# Nanobody swaps against a bacterial nucleotidyltransferase domain-containing protein

Target: MTAPVKQIDIKPEELQAVRKILEKHVPEFDVCAFGSRVQWKASRTSDLDLVVMTDKPLSLLQLIDLKEDFSNSDLSFKVDLVDWGATSENFKKIIEKQAVLIHKGNSK

Starting nanobody (both chains numbered sequentially): QVQLQESGGGLVQAGGSLTLSCAVSGLTLSNYNMGWFRQAPGKEREFVAAIASIAGRTYYTDSVKGRFTISRDNAKNTVFLQMNSLKPEDTAVYYCAAGDNYYLPGVYRPEEYNYWGQGTQVTVSS

Predicted starting complex, target first:
Amino acid sequence: MTAPVKQIDIKPEELQAVRKILEKHVPEFDVCAFGSRVQWKASRTSDLDLVVMTDKPLSLLQLIDLKEDFSNSDLSFKVDLVDWGATSENFKKIIEKQAVLIHKGNSK
Amino acid sequence: QVQLQESGGGLVQAGGSLTLSCAVSGLTLSNYNMGWFRQAPGKEREFVAAIASIAGRTYYTDSVKGRFTISRDNAKNTVFLQMNSLKPEDTAVYYCAAGDNYYLPGVYRPEEYNYWGQGTQVTVSS
């Protein structure tokens, strides 16, 4: 079950575009939104904060390719990517208080 | 039709161990938050442990951390709660629950769980 668009402060077409990019690059990982767009504290130009729920950090190439596709997209906001496997325990606690599932990873 | 059935409760001496099982039908475990809650007489139902749909992450109330372990076996469609170093204050009816919430903090909230078992009694004597 992934979050319906009205639970995230972005447009439906923007959420669909985000999900397509995620499915292309990290189809096996759950991805959550956090930060201002899920707390309903965002302006129209606020970043969309995403965390890829990895066990081990993504390769540098995967991360670069993913960031490039978001950068080249027509989204009206920047997408900030956090790699769970490379994130401090303190920041994980902050994310866990807000995280909303937007992309369900493929089962293996 | 979703059904959750707990088993494995009983009477145990303080310091002992029990394994609770929750047999689940009518849903796929990996798509749901699976939780254990407990209710002692005269108290509200409280969160014990959960295994979240999000990356299978596990969460515990502070009083059970290091003593209890939640796990699941997707092939058997069963959730487990391994309870070690049991204390008299762990005495309660234990409930298995399932929720389809996409909001991670919802794993702690009984109101975010759609399906509940009937409960199994755990009694820890001193």

All structures and binding changes here are computational predictions, not measurements.

## S30F

The binder's Ser30, in CDR1, makes a backbone hydrogen bond to target Lys104. How does phenylalanine compare with the starting design, the first incumbent?

Result: A large predicted loss, with no reliable binding pose to explain it. The starting design remains the incumbent.

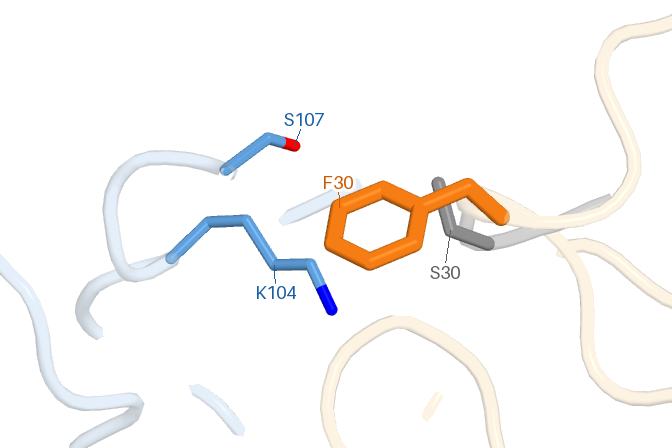
S30F overlaid on the earlier pose near target Lys104 and Ser107, with the old side chain gray, the new one orange and target residues blue. Each close-up shows one of several predicted models, with close polar atoms joined by dashes; some don't hold up in repeat predictions, and the text doesn't count them.

## S30F + R57L

Binder Arg57, in CDR2, lies against target Trp84 and forms a salt bridge with target Glu96. What happens when leucine replaces it and Phe30 again replaces the serine bonded to target Lys104?

Result: The pair is expected to enhance affinity and becomes the incumbent. Phe30 rests against target Lys104, Asn106 and Ser107. Leu57 gives up the salt bridge but keeps Trp84, while binder Tyr102 loses target Val100. Since S30F alone fares badly, R57L makes the difference in this background, perhaps because a compact hydrocarbon suits the tryptophan ring.

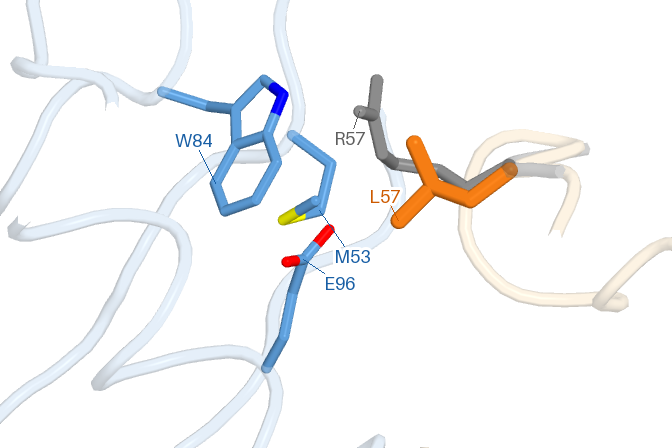
R57L with target Met53, Trp84 and Glu96.

## Y59Q

In CDR2, binder Tyr59 both leans on and hydrogen-bonds to target Glu96. Can glutamine do the same job?

Result: The design severely underperforms in silico and yields no dependable pose. Glutamine can donate hydrogen bonds, but it probably lacks the ring's reach and rigid packing surface. Tyr59 stays.

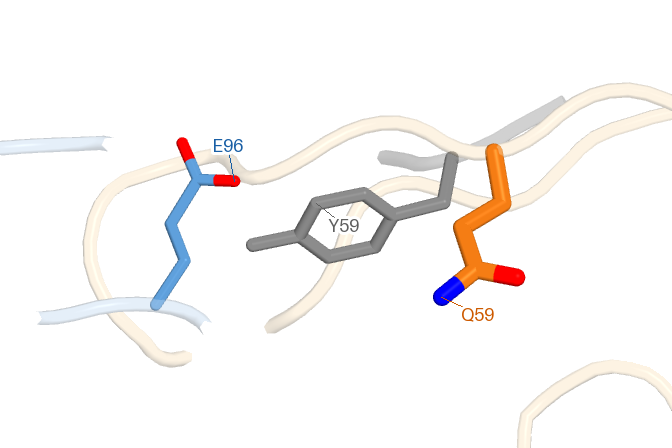
Y59Q beside target Glu96.

## F30L + L104T

Binder Phe30 touches target Lys104, Asn106 and Ser107. Binder Leu104, in CDR3, contacts target Glu96 and Ala99 and pairs with the Ala99 backbone. What do two smaller side chains do?

Result: They are predicted to destabilize the complex greatly, leaving its arrangement uncertain. Both remove nonpolar surface, which may weaken packing, but their effects cannot be separated. Neither is kept.

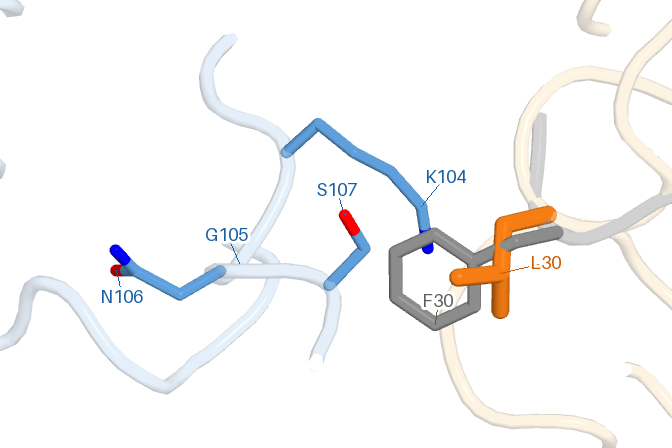
F30L overlaid on the earlier pose, with target Lys104, Gly105, Asn106 and Ser107.

## Y102R + L104F

Binder Tyr102, in CDR3, covers target Thr2, Ala3, Pro4 and Gln7 and forms a backbone hydrogen bond with target Leu101. Binder Leu104 sits against target Glu96 and Ala99. How do arginine and phenylalanine fare in their places?

Result: Affinity is expected to fall sharply, and no trustworthy pose emerges. A charge on a mostly nonpolar patch, or a bulky ring beside paired backbones, could be responsible. The incumbent stands.

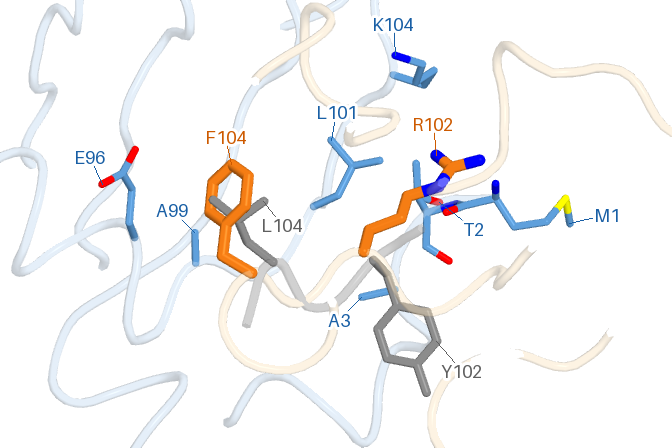
Y102R + L104F overlaid on the earlier pose, with target residues including Thr2, Ala3, Glu96, Ala99 and Leu101.

## I54N + L104F

Binder Ile54, in CDR2, nestles against target Cys32, Met53 and Leu101. What follows if it becomes asparagine while Leu104, next to target Glu96 and Ala99, becomes phenylalanine?

Result: Another large predicted loss, without a credible docking arrangement. An amide is a poor chemical match for that hydrophobic patch, but L104F also appears in the previous design and could account for both losses. Both swaps are dropped.

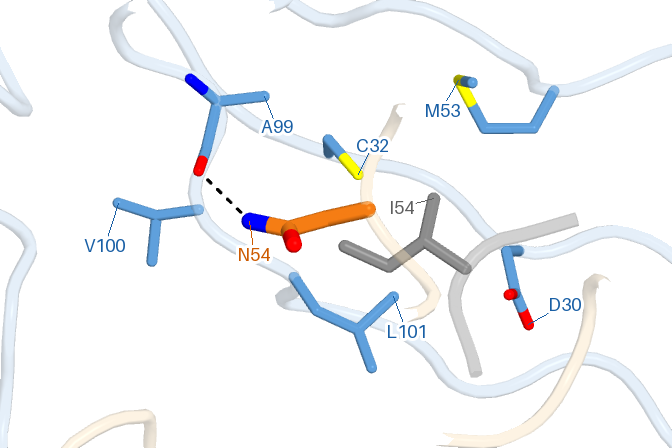
I54N with target residues including Cys32, Met53 and Leu101.

## L57Y

Binder Leu57 lies against target Trp84. How does tyrosine do as the tryptophan's neighbor?

Result: The swap is expected to reduce affinity greatly, and the model cannot place the binder with confidence. Aromatic rings can stack, but this site may favor leucine's shorter, branched shape. Leu57 remains.

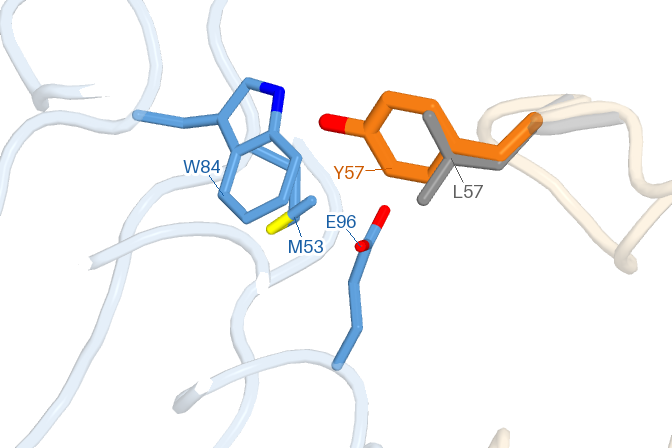
L57Y overlaid on the earlier pose, with target Met53, Trp84 and Glu96.

## Y103L

Binder Tyr103, in CDR3, only grazes the target stretch from Lys97 to Val100. What does leucine change?

Result: This design underperforms in silico by a wide margin and is set aside. Leu103 contacts target Val100, but binder Ser53 loses a hydrogen bond to target Lys104. The tyrosine may help shape its loop despite making so little direct contact.

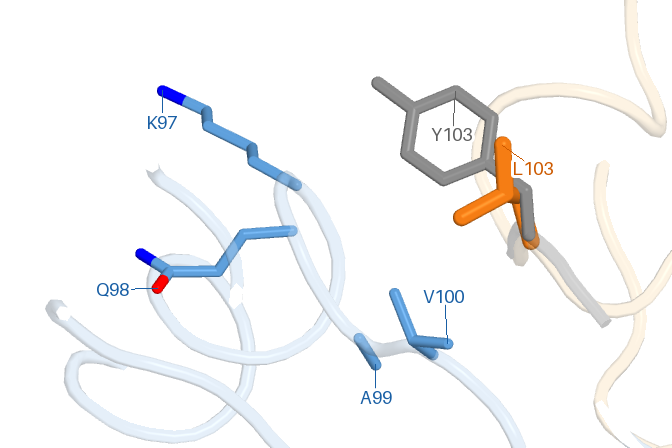
Y103L with target Lys97, Gln98, Ala99 and Val100.

## Y103F

Phenylalanine keeps the ring of binder Tyr103 and omits its hydroxyl. How does that affect a residue that just brushes target Lys97 through Val100?

Result: A predicted loss, though milder than with leucine, so Tyr103 stays. Phe103 meets target Gln98. Binder Phe30 gains a backbone hydrogen bond to target Lys104, while binder Ser53 again loses a bond to that lysine. Together, the two swaps suggest that ring and hydroxyl both contribute.

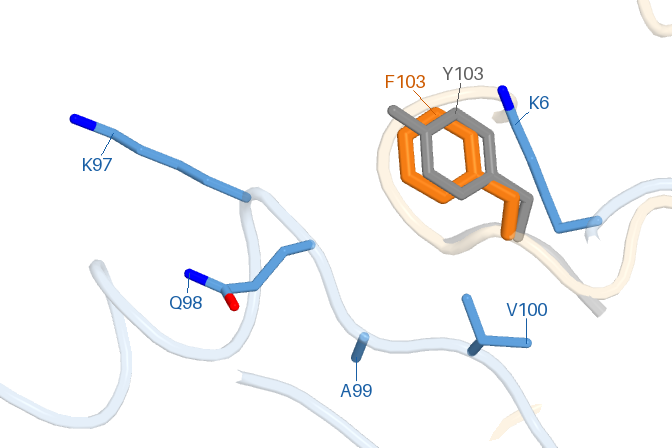
Y103F with target Lys6 and Lys97 through Val100.

## S53F + Y102K

Binder Ser53, in CDR2, hydrogen-bonds to target Lys104 through backbone and side chain. Binder Tyr102 spans target Thr2 to Pro4 and Gln7, and pairs with the Leu101 backbone. What do phenylalanine and lysine bring?

Result: The pair is predicted to destabilize the complex and is not kept. Phe53 contacts target Leu101 and Lys104, retaining only the backbone bond. Lys102 still pairs with Leu101 and now packs against it, but leaves the N-terminal patch and approaches the like-charged target Arg19. Either the missing hydroxyl at 53 or lost packing and repulsion at 102 could explain this.

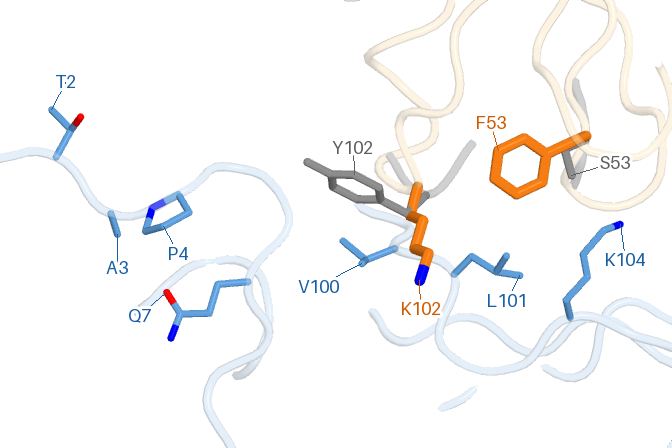
S53F + Y102K with target residues including Pro4, Gln7, Leu101 and Lys104.

## N101V

Binder Asn101, in CDR3, touches target Met1 and hydrogen-bonds to its backbone. How does valine compare?

Result: It is expected to reduce affinity severely, with no settled pose. Valine's nonpolar, beta-branched side chain may suit this loop position poorly. The incumbent is unchanged.

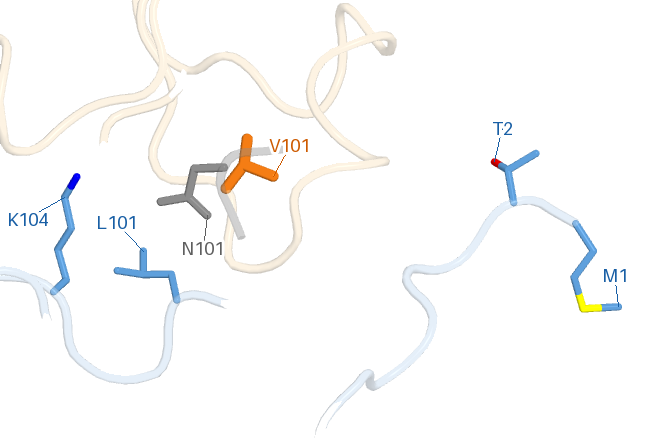
N101V with target Met1, Thr2, Leu101 and Lys104.

## P105M

Binder Pro105, in CDR3, rests on target Lys97. What happens when flexible methionine replaces the rigid ring?

Result: A predicted gain, and Met105 joins the incumbent. It reaches target Glu96 as well as Lys97. Binder Tyr102 regains target Val100 and hydrogen-bonds to target Gln7, while binder Tyr103 bonds to the Lys97 backbone. Methionine plausibly covers the hydrocarbon portions of the charged side chains, and removing proline may let the loop settle closer.

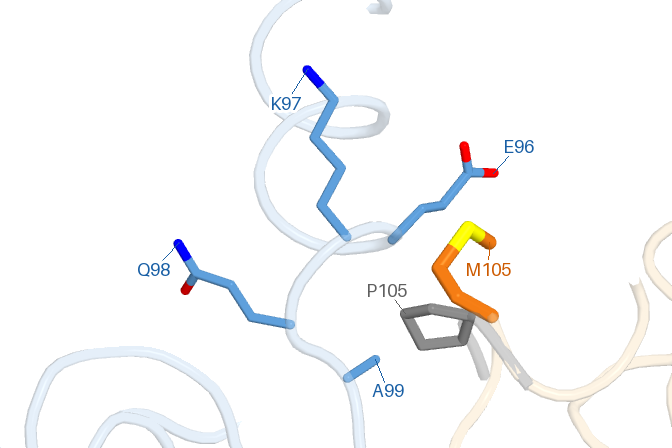
P105M with target Glu96, Lys97, Gln98 and Ala99.

## N101S

In the current incumbent, binder Asn101 makes only glancing contact with target Met1. What does serine do here?

Result: The design outperforms the incumbent in silico and replaces it. Ser101 also scarcely reaches Met1, so contacts do not explain the gain. Given the valine result, the loop may prefer a small polar residue.

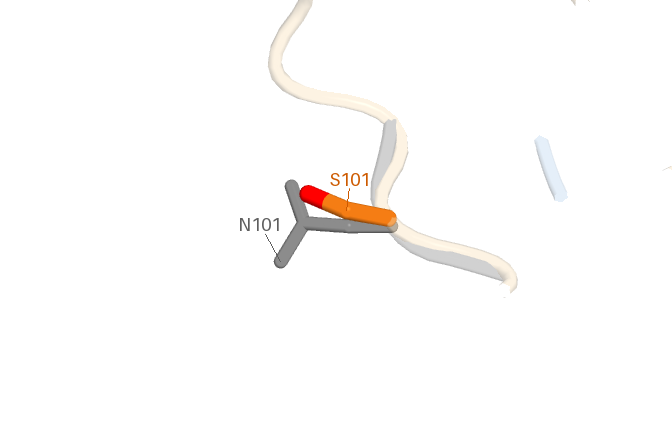
N101S, with no target residue close enough to be drawn.

## D100Y + M105H

In CDR3, binder Asp100 touches target Met1, and binder Met105 lies across target Glu96 and Lys97. How do tyrosine and histidine fare?

Result: They are expected to reduce affinity, and neither is retained. Tyr100 keeps the Met1 contact and adds hydrogen bonds to the backbones of target Met1 and Thr2. However, His105 reaches only Lys97, and binder Tyr102 loses contact with Met1. Lost packing may outweigh the new bonds, though neither swap is tested alone.

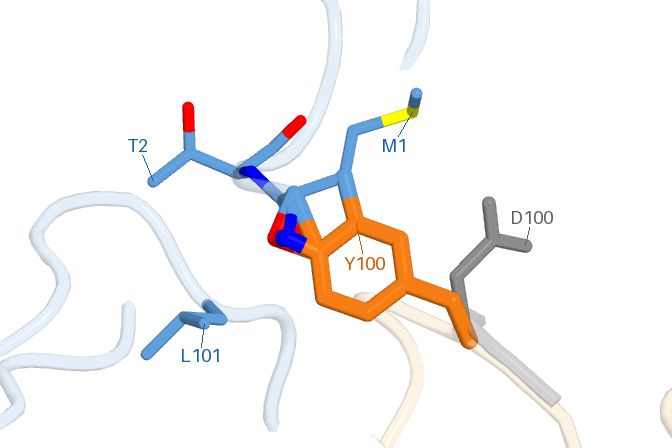
D100Y with target Met1, Thr2 and Leu101.

## S53Y

Binder Ser53 holds target Lys104 with backbone and side-chain hydrogen bonds. What if its hydroxyl is carried on a tyrosine ring instead?

Result: The swap is predicted to destabilize the complex strongly, so serine stays. Tyr53 contacts target Met1, Leu101 and Lys104 and bonds to the Met1 backbone, but only its backbone still bonds to Lys104. The added contacts apparently cannot replace a small, well-placed hydroxyl.

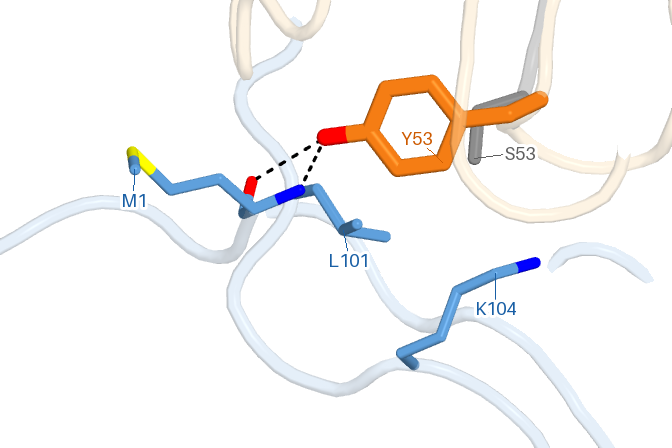
S53Y with target Met1, Leu101 and Lys104.

## L57R + M105S

Binder Leu57 contacts target Trp84, and binder Met105 covers target Glu96 and Lys97. What comes of restoring arginine at 57 and putting serine at 105?

Result: A large predicted loss, with the binding mode unresolved. This fits the earlier preference for leucine alongside Phe30, but serine also removes most of the packing surface at 105, so the cause is uncertain. The incumbent holds.

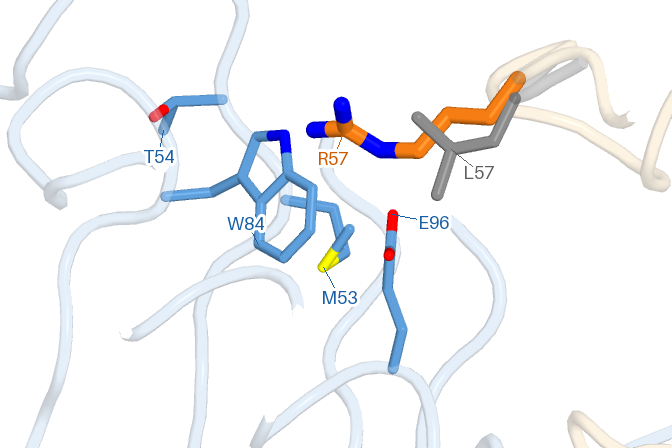
L57R overlaid on the earlier pose, with target Met53, Thr54, Trp84 and Glu96.

## S53W

How does tryptophan perform in place of binder Ser53, the hydrogen-bonding partner of target Lys104?

Result: It underperforms badly in silico and is discarded. Trp53 contacts target Met1, Leu101 and Lys104, keeping only the backbone bond to the lysine. Binder Ile54 loses target Cys32 and Met53, and binder Tyr102 loses Met1, suggesting that the large ring displaces its neighbors.

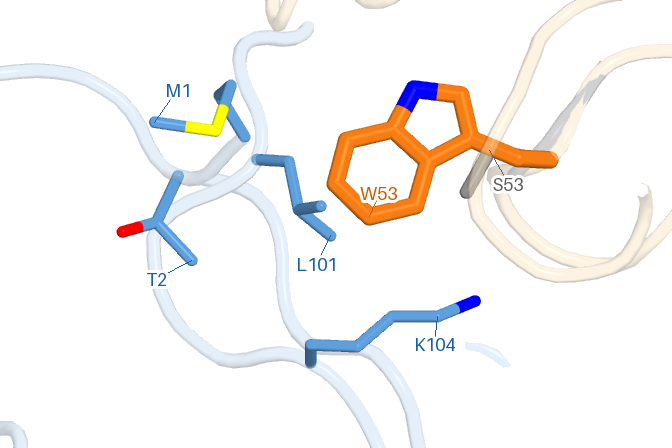
S53W with target Met1, Thr2, Leu101 and Lys104.

## S53T

Threonine adds a methyl group to binder Ser53. What does that mean for its hold on target Lys104?

Result: Predicted affinity is essentially unchanged, and the incumbent keeps serine. Thr53 preserves both the backbone and side-chain bonds, supporting the idea that a hydroxyl close to the backbone is what matters.

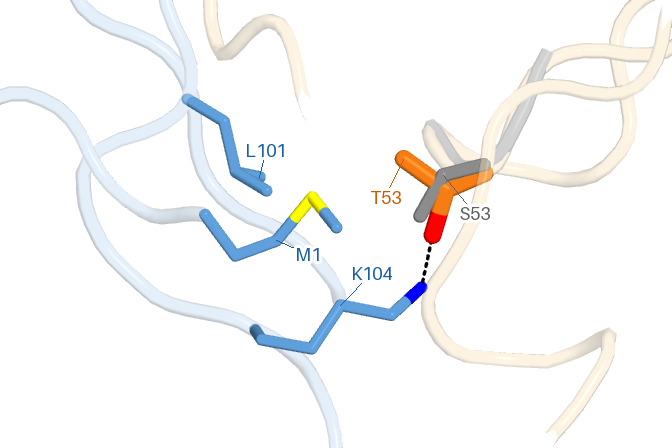
S53T with target Met1, Leu101 and Lys104.

## The best design and what the target favors

The last incumbent carries S30F + R57L + N101S + P105M. It far outperforms the starting design in silico, and its interface is predicted with confidence.

Final sequence: QVQLQESGGGLVQAGGSLTLSCAVSGLTLFNYNMGWFRQAPGKEREFVAAIASIAGLTYYTDSVKGRFTISRDNAKNTVFLQMNSLKPEDTAVYYCAAGDSYYLMGVYRPEEYNYWGQGTQVTVSS

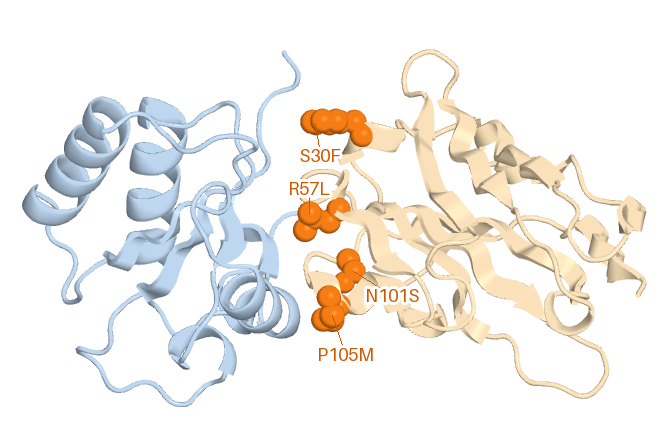
The final complex, with the target pale blue, the binder pale orange and side chains that differ from the start as orange spheres.

In CDR2, the predictions favor serine or threonine at 53 to bond with target Lys104, leucine at 57 against target Trp84, and tyrosine at 59 against target Glu96. Binder Ile54 fills the hydrophobic patch of target Cys32, Met53 and Leu101, beside the backbone bond from binder Ala55 to target Asp30. In CDR1, Phe30 covers target Lys104 and Ser107, but is favored only in company with Leu57.

In CDR3, binder Tyr102 and Leu104 pair with the backbones of target Leu101 and Ala99, and the tyrosine also covers the target's N-terminus. The predictions favor keeping both, along with Ile54, although all three are changed only in paired swaps. They also favor serine at 101, tyrosine at 103, and methionine at 105 across target Glu96 and Lys97.

The predictions disfavor aromatic rings at binder positions 53 and 57, glutamine at 59, valine at 101, and leucine or phenylalanine at 103. Designs with a positive charge at 102 or a replacement for Leu104 also fare poorly. Added contacts tend not to bring a predicted gain when they cost the hydrogen bonds and packing already in place.